# Designing a minibinder against ThiS

The target is ThiS from Thermodesulfobacteriota, a sulfur carrier protein of thiamine biosynthesis. The site combines part of a beta sheet with a short helix and its flanking loops near the C-terminus.

Target sequence: MPSIVFNAFGFLQDECRKRNIPYQEARIEVPDGETVSGLLARLGIPEDIVEGVFINGRIMPFSTVLKDNDRVALVPPGTPGPHRFLLGISTCKQRS

Starting binder, 86 residues: RSEREMVEELLRRYRGRLAESLEILSVVFGVSERTAERIIRAMIREFLRHGYSYEELARVFERGEPLPRAEELREELYRIVDALRQ

Folding the sequences together gives this model.
Amino acid sequence: MPSIVFNAFGFLQDECRKRNIPYQEARIEVPDGETVSGLLARLGIPEDIVEGVFINGRIMPFSTVLKDNDRVALVPPGTPGPHRFLLGISTCKQRS
Amino acid sequence: RSEREMVEELLRRYRGRLAESLEILSVVFGVSERTAERIIRAMIREFLRHGYSYEELARVFERGEPLPRAEELREELYRIVDALRQ
């Protein structure tokens, strides 16, 4: 069963805490073939409160299939700043 | 105003926003905040070289406005990230 390294920022940390989801360098097991969308659904985190996902340092679509040892980081909407240069590169919520 | 002056002014004017982004990007990239800042500086230069104005970049810092057509720079920005993460 693959596992990922999970981080969440901003108010997403509060959302994780409410759900007893560790969110700081947290190792989480995921089913083979699970996407970011699937992960969010299983964790109970609504997609509309996540603006973007970094996978191994890259902004990726929510349809991206998670692989063993992927570093996955969730970014909430509304935080201004230069990290957003990378968020504007692609739509993370794009579906094929 | 030179490219270097615009970079320095953005980082000086928006120091608080920079600090927040440094925390995020250092975790995201697995690098020091110093390296995350070097990445941000290089990204600003790349946007300026592609004709984005200081004011467009300032709005990202201040209000988080998306940059139009930034996806066209995707591969260049990630080359910068990869080069500086080493």

All structures here are computer models, and every effect on binding is predicted from them, not measured. Each mutant is made from the incumbent, the best design so far, and compared with it. Edits always refer to the binder, and target residues are marked as such.

## Around the target's short helix

What is the verdict on M43A/R85Q? Binder M43 rests against target F85 and L86, while binder R85 only grazes target N56. The prediction is detrimental. Neither new residue holds a contact, and binder Y78 loses target L86. Alanine probably leaves a gap beside two large hydrophobic side chains, though the edits are not tested separately.

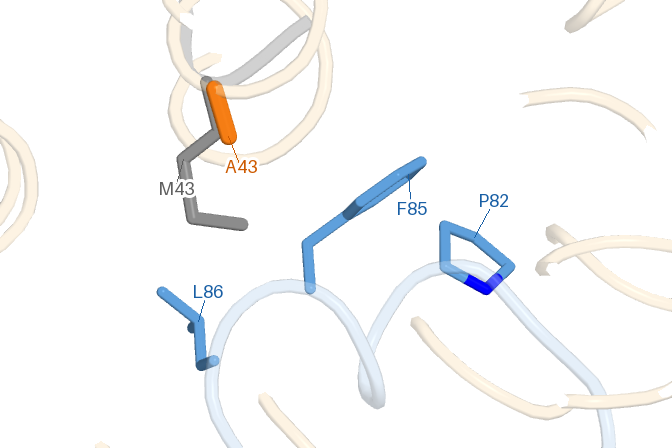
M43A beside target P82, F85 and L86, with the old side chain gray, the new one orange and target residues blue. Here and below, any dashes link polar atoms that lie close in one sampled model; the text counts only contacts that most of the models share.

Is F29E/L77K affinity-enhancing, affinity-reducing or neutral? Binder F29 lies against target G57 and L86, and binder L77 against target I89. It is predicted to be strongly affinity-reducing. E29 only brushes target G57, while K77 hydrogen-bonds to that glycine's backbone and meets target L87. Placing two charges in a greasy patch likely costs more than the new bond repays.

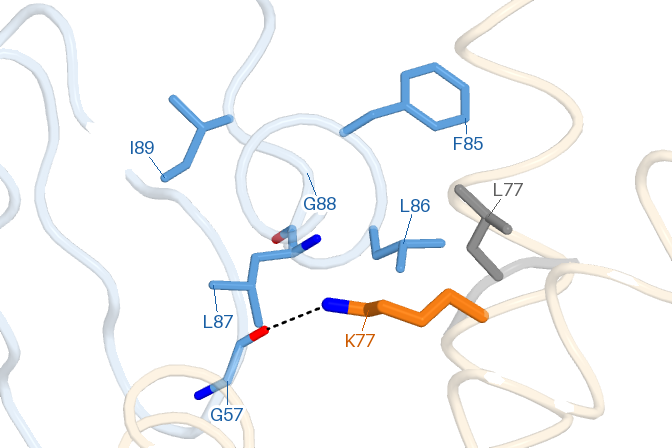
L77K with target G57 and the stretch from F85 to I89.

Should F47M/Y78T bind better or worse than the incumbent? Binder F47 touches target F85; binder Y78 touches target R58, L86 and I89 and hydrogen-bonds to the backbone of target I59. Worse; predicted binding drops. Neither replacement keeps a contact, and the binder shifts on the target. The aromatic rings seem to supply bulk that methionine and threonine cannot.

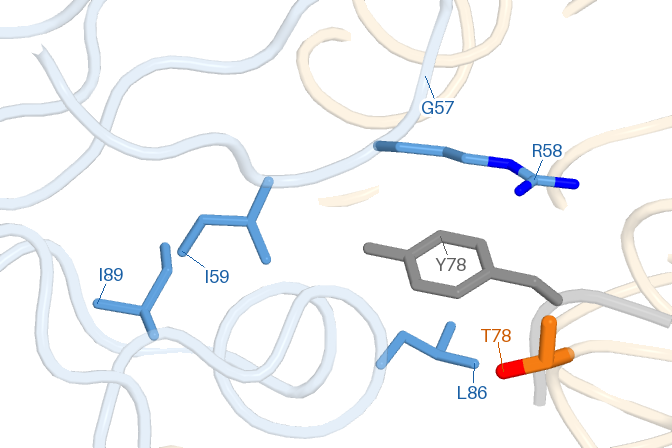
Y78T with target R58, I59, L86 and I89.

How does V60L/A70D fare? Binder V60 touches target F85 and shares a backbone hydrogen bond with target G81, while binder A70 skims target G88 and I89. It is computed to be detrimental. L60 keeps target F85 but loses the bond, and D70 makes no lasting contact. The longer leucine may push the two backbones apart.

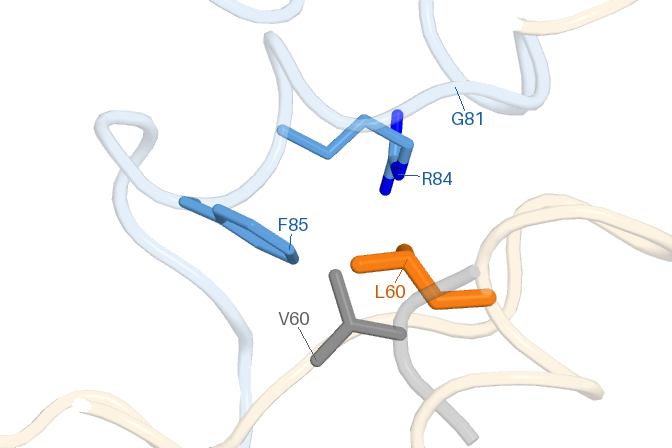
V60L with target G81, R84 and F85.

How should F47W/E75F be classified? Binder F47 sits against target F85, and binder E75 has no stable partner. It is affinity-reducing in the model. W47 still meets target F85 and F75 finds nothing, but the pose moves, separating binder F29 from target L86 and binder M43 from target F85. Tryptophan may be too large for this space.

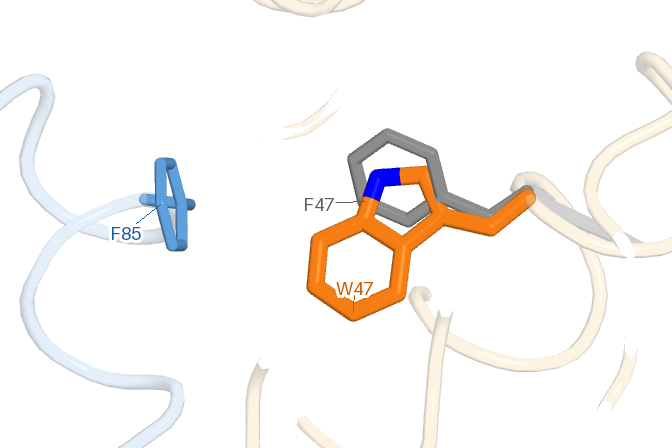
F47W beside target F85, with the old binder laid onto the new pose.

## The sheet and the periphery

Would R1G/G30E bind better or worse? Neither binder R1 nor G30, both in loops, holds a contact with the target. Better; predicted binding improves, and this mutant becomes the incumbent. G1 stays free, while E30 forms a salt bridge with R71 on the target's sheet. Binder L18, E23 and L77 also gain target P82, F9 and L86, respectively. The charge pair is the likeliest cause, although no mutant isolates it.

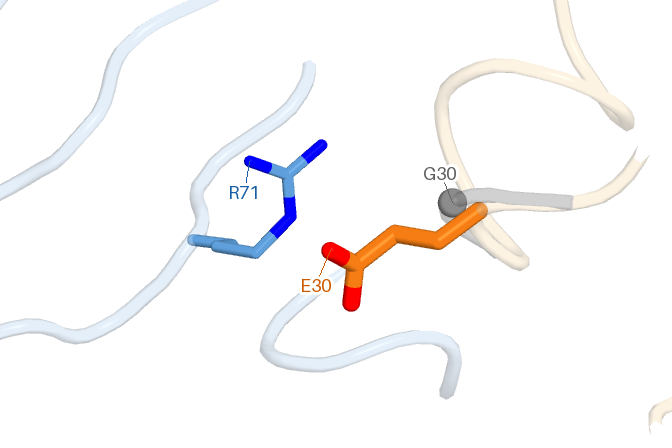
G30E beside target R71.

What is the verdict on V7A/A19G? Binder V7, in the first helix, and A19, in a loop, both lack steady target partners. The prediction is beneficial, and both edits are carried forward. The new residues make no lasting contact either, so the contacts do not explain the gain.

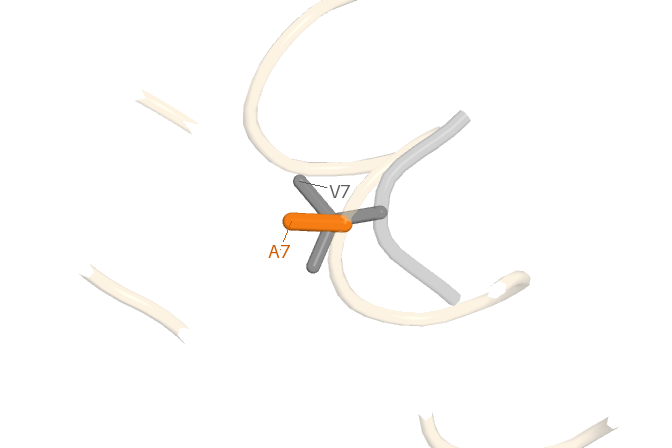
V7A, with no target residue near enough to draw.

## Along the target's C-terminal loops and helix

Does F61Q/E71Q enhance affinity, reduce it or leave it alone? Binder F61 lies against target P82 and F85, and binder E71 grazes target I89. It reduces predicted affinity. Q61 keeps both partners and takes over the backbone bond to target G81 from binder V60, while Q71 skims target I89 and S90. A polar amide is probably a poorer match than phenylalanine for two nonpolar rings.

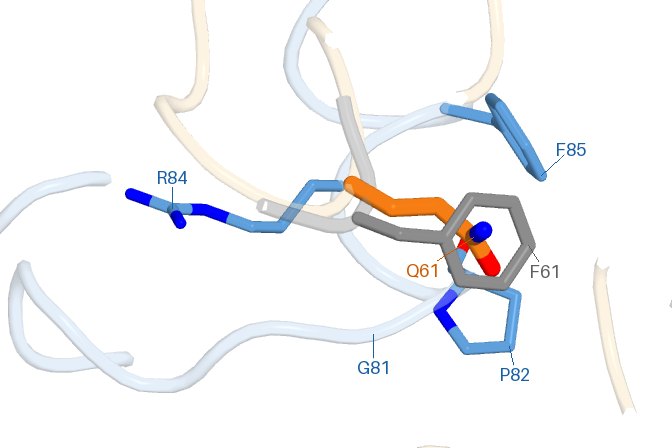
F61Q with target G81, P82, R84 and F85, the old binder laid onto the new pose.

Is R69A/R74I a better or worse binder than the incumbent? Binder R69 brushes target I89; binder R74 touches target I59 and hydrogen-bonds to the backbones of target I59 and L86. Neither; predicted binding is about the same, and the incumbent stays. A69 and I74 make only glancing contacts, and binder D82 loses its salt bridge to target R58. These polar links may add little, or isoleucine may compensate by suiting a hydrophobic neighbourhood.

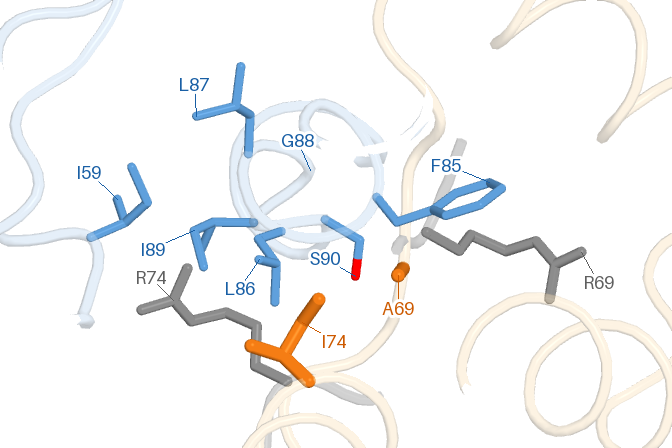
R74I and R69A with target I59 and the stretch from F85 to S90.

How does R4E/L25I fare? Binder R4 has no regular partner, and binder L25 touches target H83. It is computed to be beneficial and becomes the incumbent. E4 stays free, while I25 reaches both target P82 and H83. Binder E20 gains target F9, and binder V60 gains target R84. Isoleucine's earlier branch may fit the start of the target helix better, though R4E could contribute.

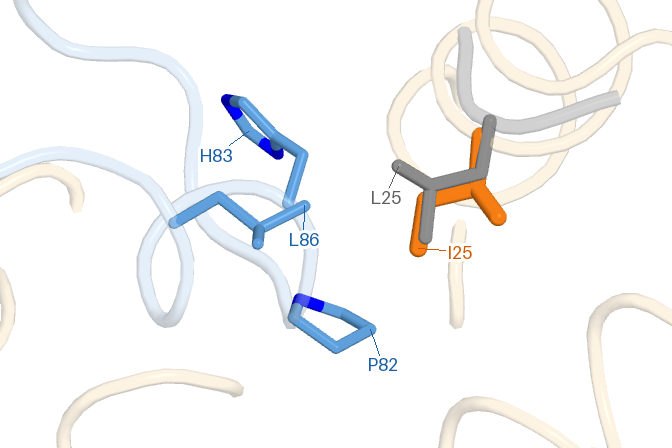
L25I with target P82, H83 and L86.

How should G64N/E65Q be classified? Binder G64, in a loop, lightly touches target G78, T79, P80 and R84, and the backbone of binder E65 hydrogen-bonds to that arginine. It is affinity-reducing in the model. N64 settles against target G78 and R84, but Q65 loses the bond and binder I25 loses target P82. Glycine may allow a loop shape that asparagine disturbs.

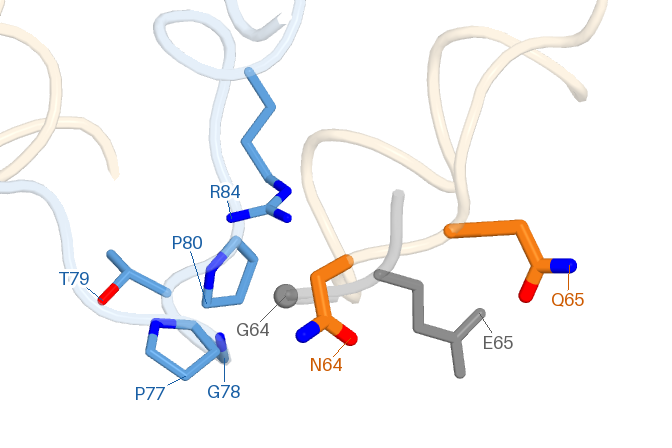
G64N and E65Q with target G78, T79, P80 and R84.

Should I25Q/F29Y bind better or worse? Binder I25 meets target P82 and H83, and binder F29 meets target G57 and L86. Far worse; predicted binding falls steeply. Q25 retains only target H83, and Y29 only target L86. Both edits add polar groups where close nonpolar contact seems to be preferred.

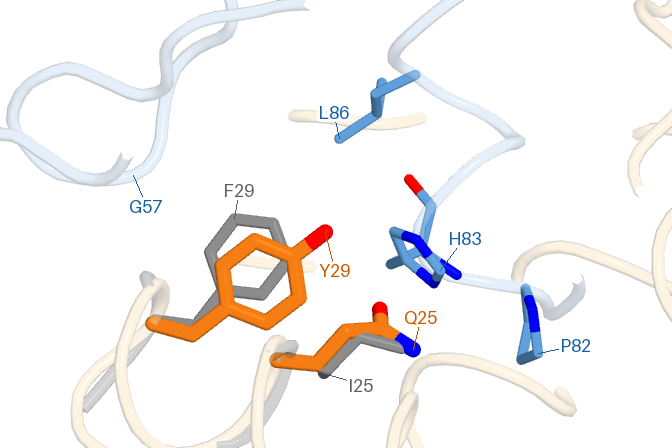
F29Y and I25Q with target G57, P82, H83 and L86.

What is the verdict on L57G/R63K? Binder L57 presses against target F85, while binder R63 skims target P80, G81 and R84. The prediction is strongly detrimental. G57 scarcely reaches target F85, and K63 only brushes target R84. Lysine preserves the charge, so glycine is the likelier cause: it removes a hydrophobic side chain and may loosen the binder's fourth helix.

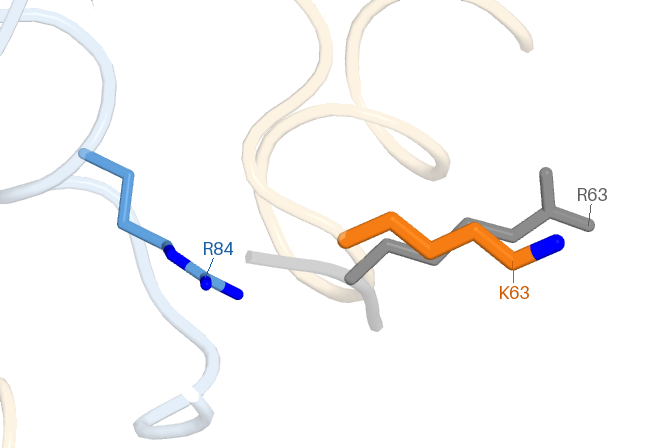
R63K beside target R84, with the old binder laid onto the new pose.

## The surface spanning target G57 and F85

Is F29D/R63Q affinity-enhancing, affinity-reducing or neutral? Binder F29 covers target G57 and L86, and binder R63 grazes target P80, G81 and R84. It is predicted to be strongly affinity-reducing. D29 hardly reaches either former partner, and Q63 just brushes target P80. Every replacement tried at binder position 29 is more polar and accompanies a large drop, suggesting a need for a nonpolar side chain, although each comes with a second edit.

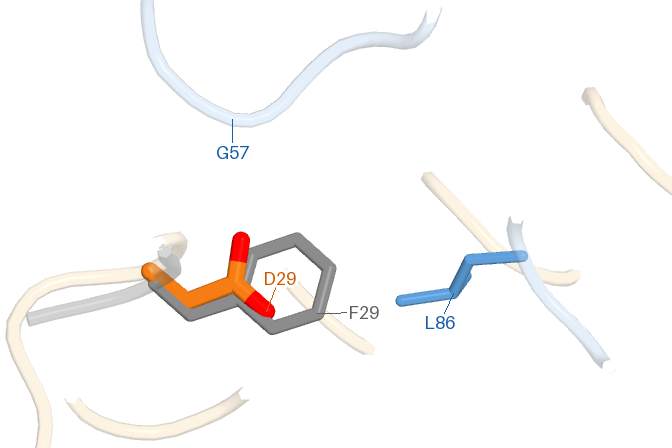
F29D with target G57 and L86.

Would A70G/L77N bind better or worse? In this incumbent, binder A70 skims target R84 and F85, and binder L77 rests on target F85 and L86. Far worse; expected binding drops sharply. G70 loses touch, and N77 keeps only faint contact with the hydrophobic pair. Like lysine earlier, asparagine probably suits this spot poorly, and both edits may also weaken the binder's fifth helix.

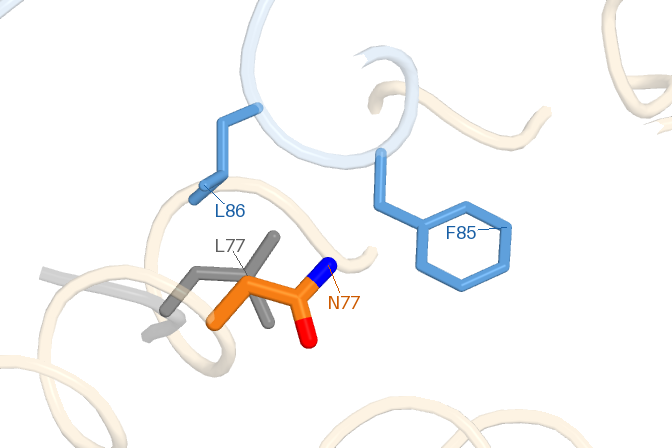
L77N with target F85 and L86.

How does V28A/R74V fare? Binder V28 touches target F54 and G57; binder R74 touches target I59 and hydrogen-bonds to target T91 and the backbone of target L86. It is computed to be strongly detrimental. A28 keeps target F54 and forms a backbone bond with target G57, V74 has no partner, and binder D82 loses its salt bridge. Since losing R74 and that bridge is tolerated in R69A/R74I, suspicion falls on the smaller side chain at 28, though valine at 74 may behave differently from isoleucine.

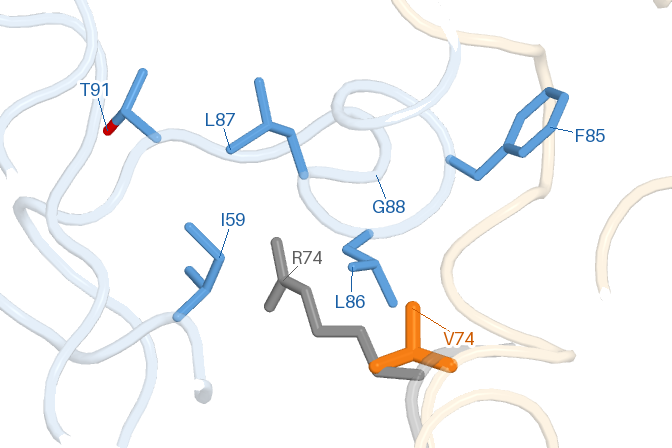
R74V with target I59, F85, L86 and T91.

How should V60G/E62W be classified? Binder V60 contacts target G81, R84 and F85, with a backbone bond to the glycine, while binder E62 grazes target P80. It is strongly affinity-reducing in the model. G60 loses the bond and only skims target R84 and F85, while W62 lies against target P80 and G81. With leucine and glycine both appearing in poorer mutants, position 60 seems to favor valine's size.

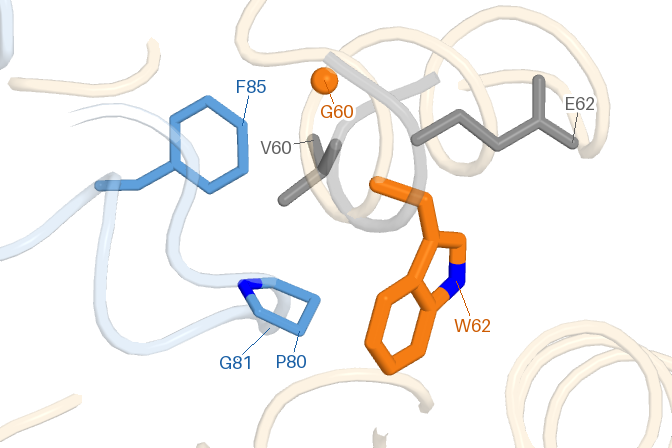
V60G and E62W with target P80, G81 and F85, the old binder laid onto the new pose.

## The whole interface

The best design carries R1G/R4E/V7A/A19G/L25I/G30E and is predicted to bind far better than the start.

Final binder: GSEEEMAEELLRRYRGRLGESLEIISVVFEVSERTAERIIRAMIREFLRHGYSYEELARVFERGEPLPRAEELREELYRIVDALRQ

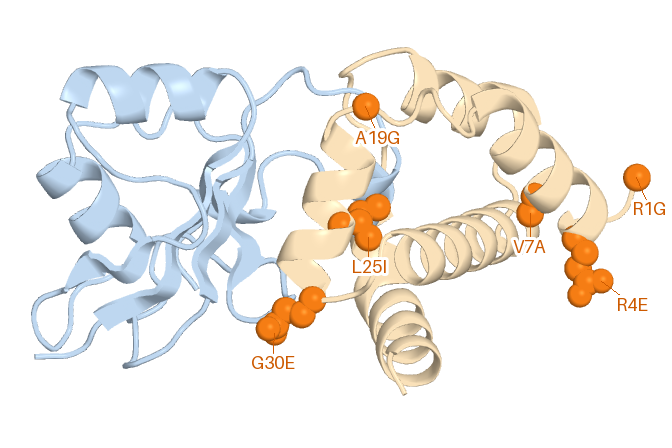
The final complex, with the target pale blue, the binder pale orange and side chains that differ from the start as orange spheres.

The predictions favor a hydrophobic cradle for the target's short helix. Binder M43, I44, F47, L57, V60, F61, L67 and L77 surround target F85, while binder F29, L77 and Y78 cover target L86. Size appears to matter as well, with phenylalanine preferred at 47 and valine at 60, whose backbone bonds to target G81.

The binder's second helix links this cradle to the sheet. Here the favored design has S21 hydrogen-bonding to target H83, isoleucine at 25 against target P82 and H83, and valine at 28 against target F54 and G57. Just beyond, glutamate at 30 pairs with target R71. Binder R74 and the salt bridge from D82 look more negotiable.

The predictions argue against polar or charged side chains at binder positions 25, 29, 61 and 77, against trimming 28, 43, 57, 60 or 78, and against altering the loop at 64 and 65. Because all edits come in pairs, each preference is an inference, but together they favor keeping the nonpolar centre snug and placing complementary charge at its edge.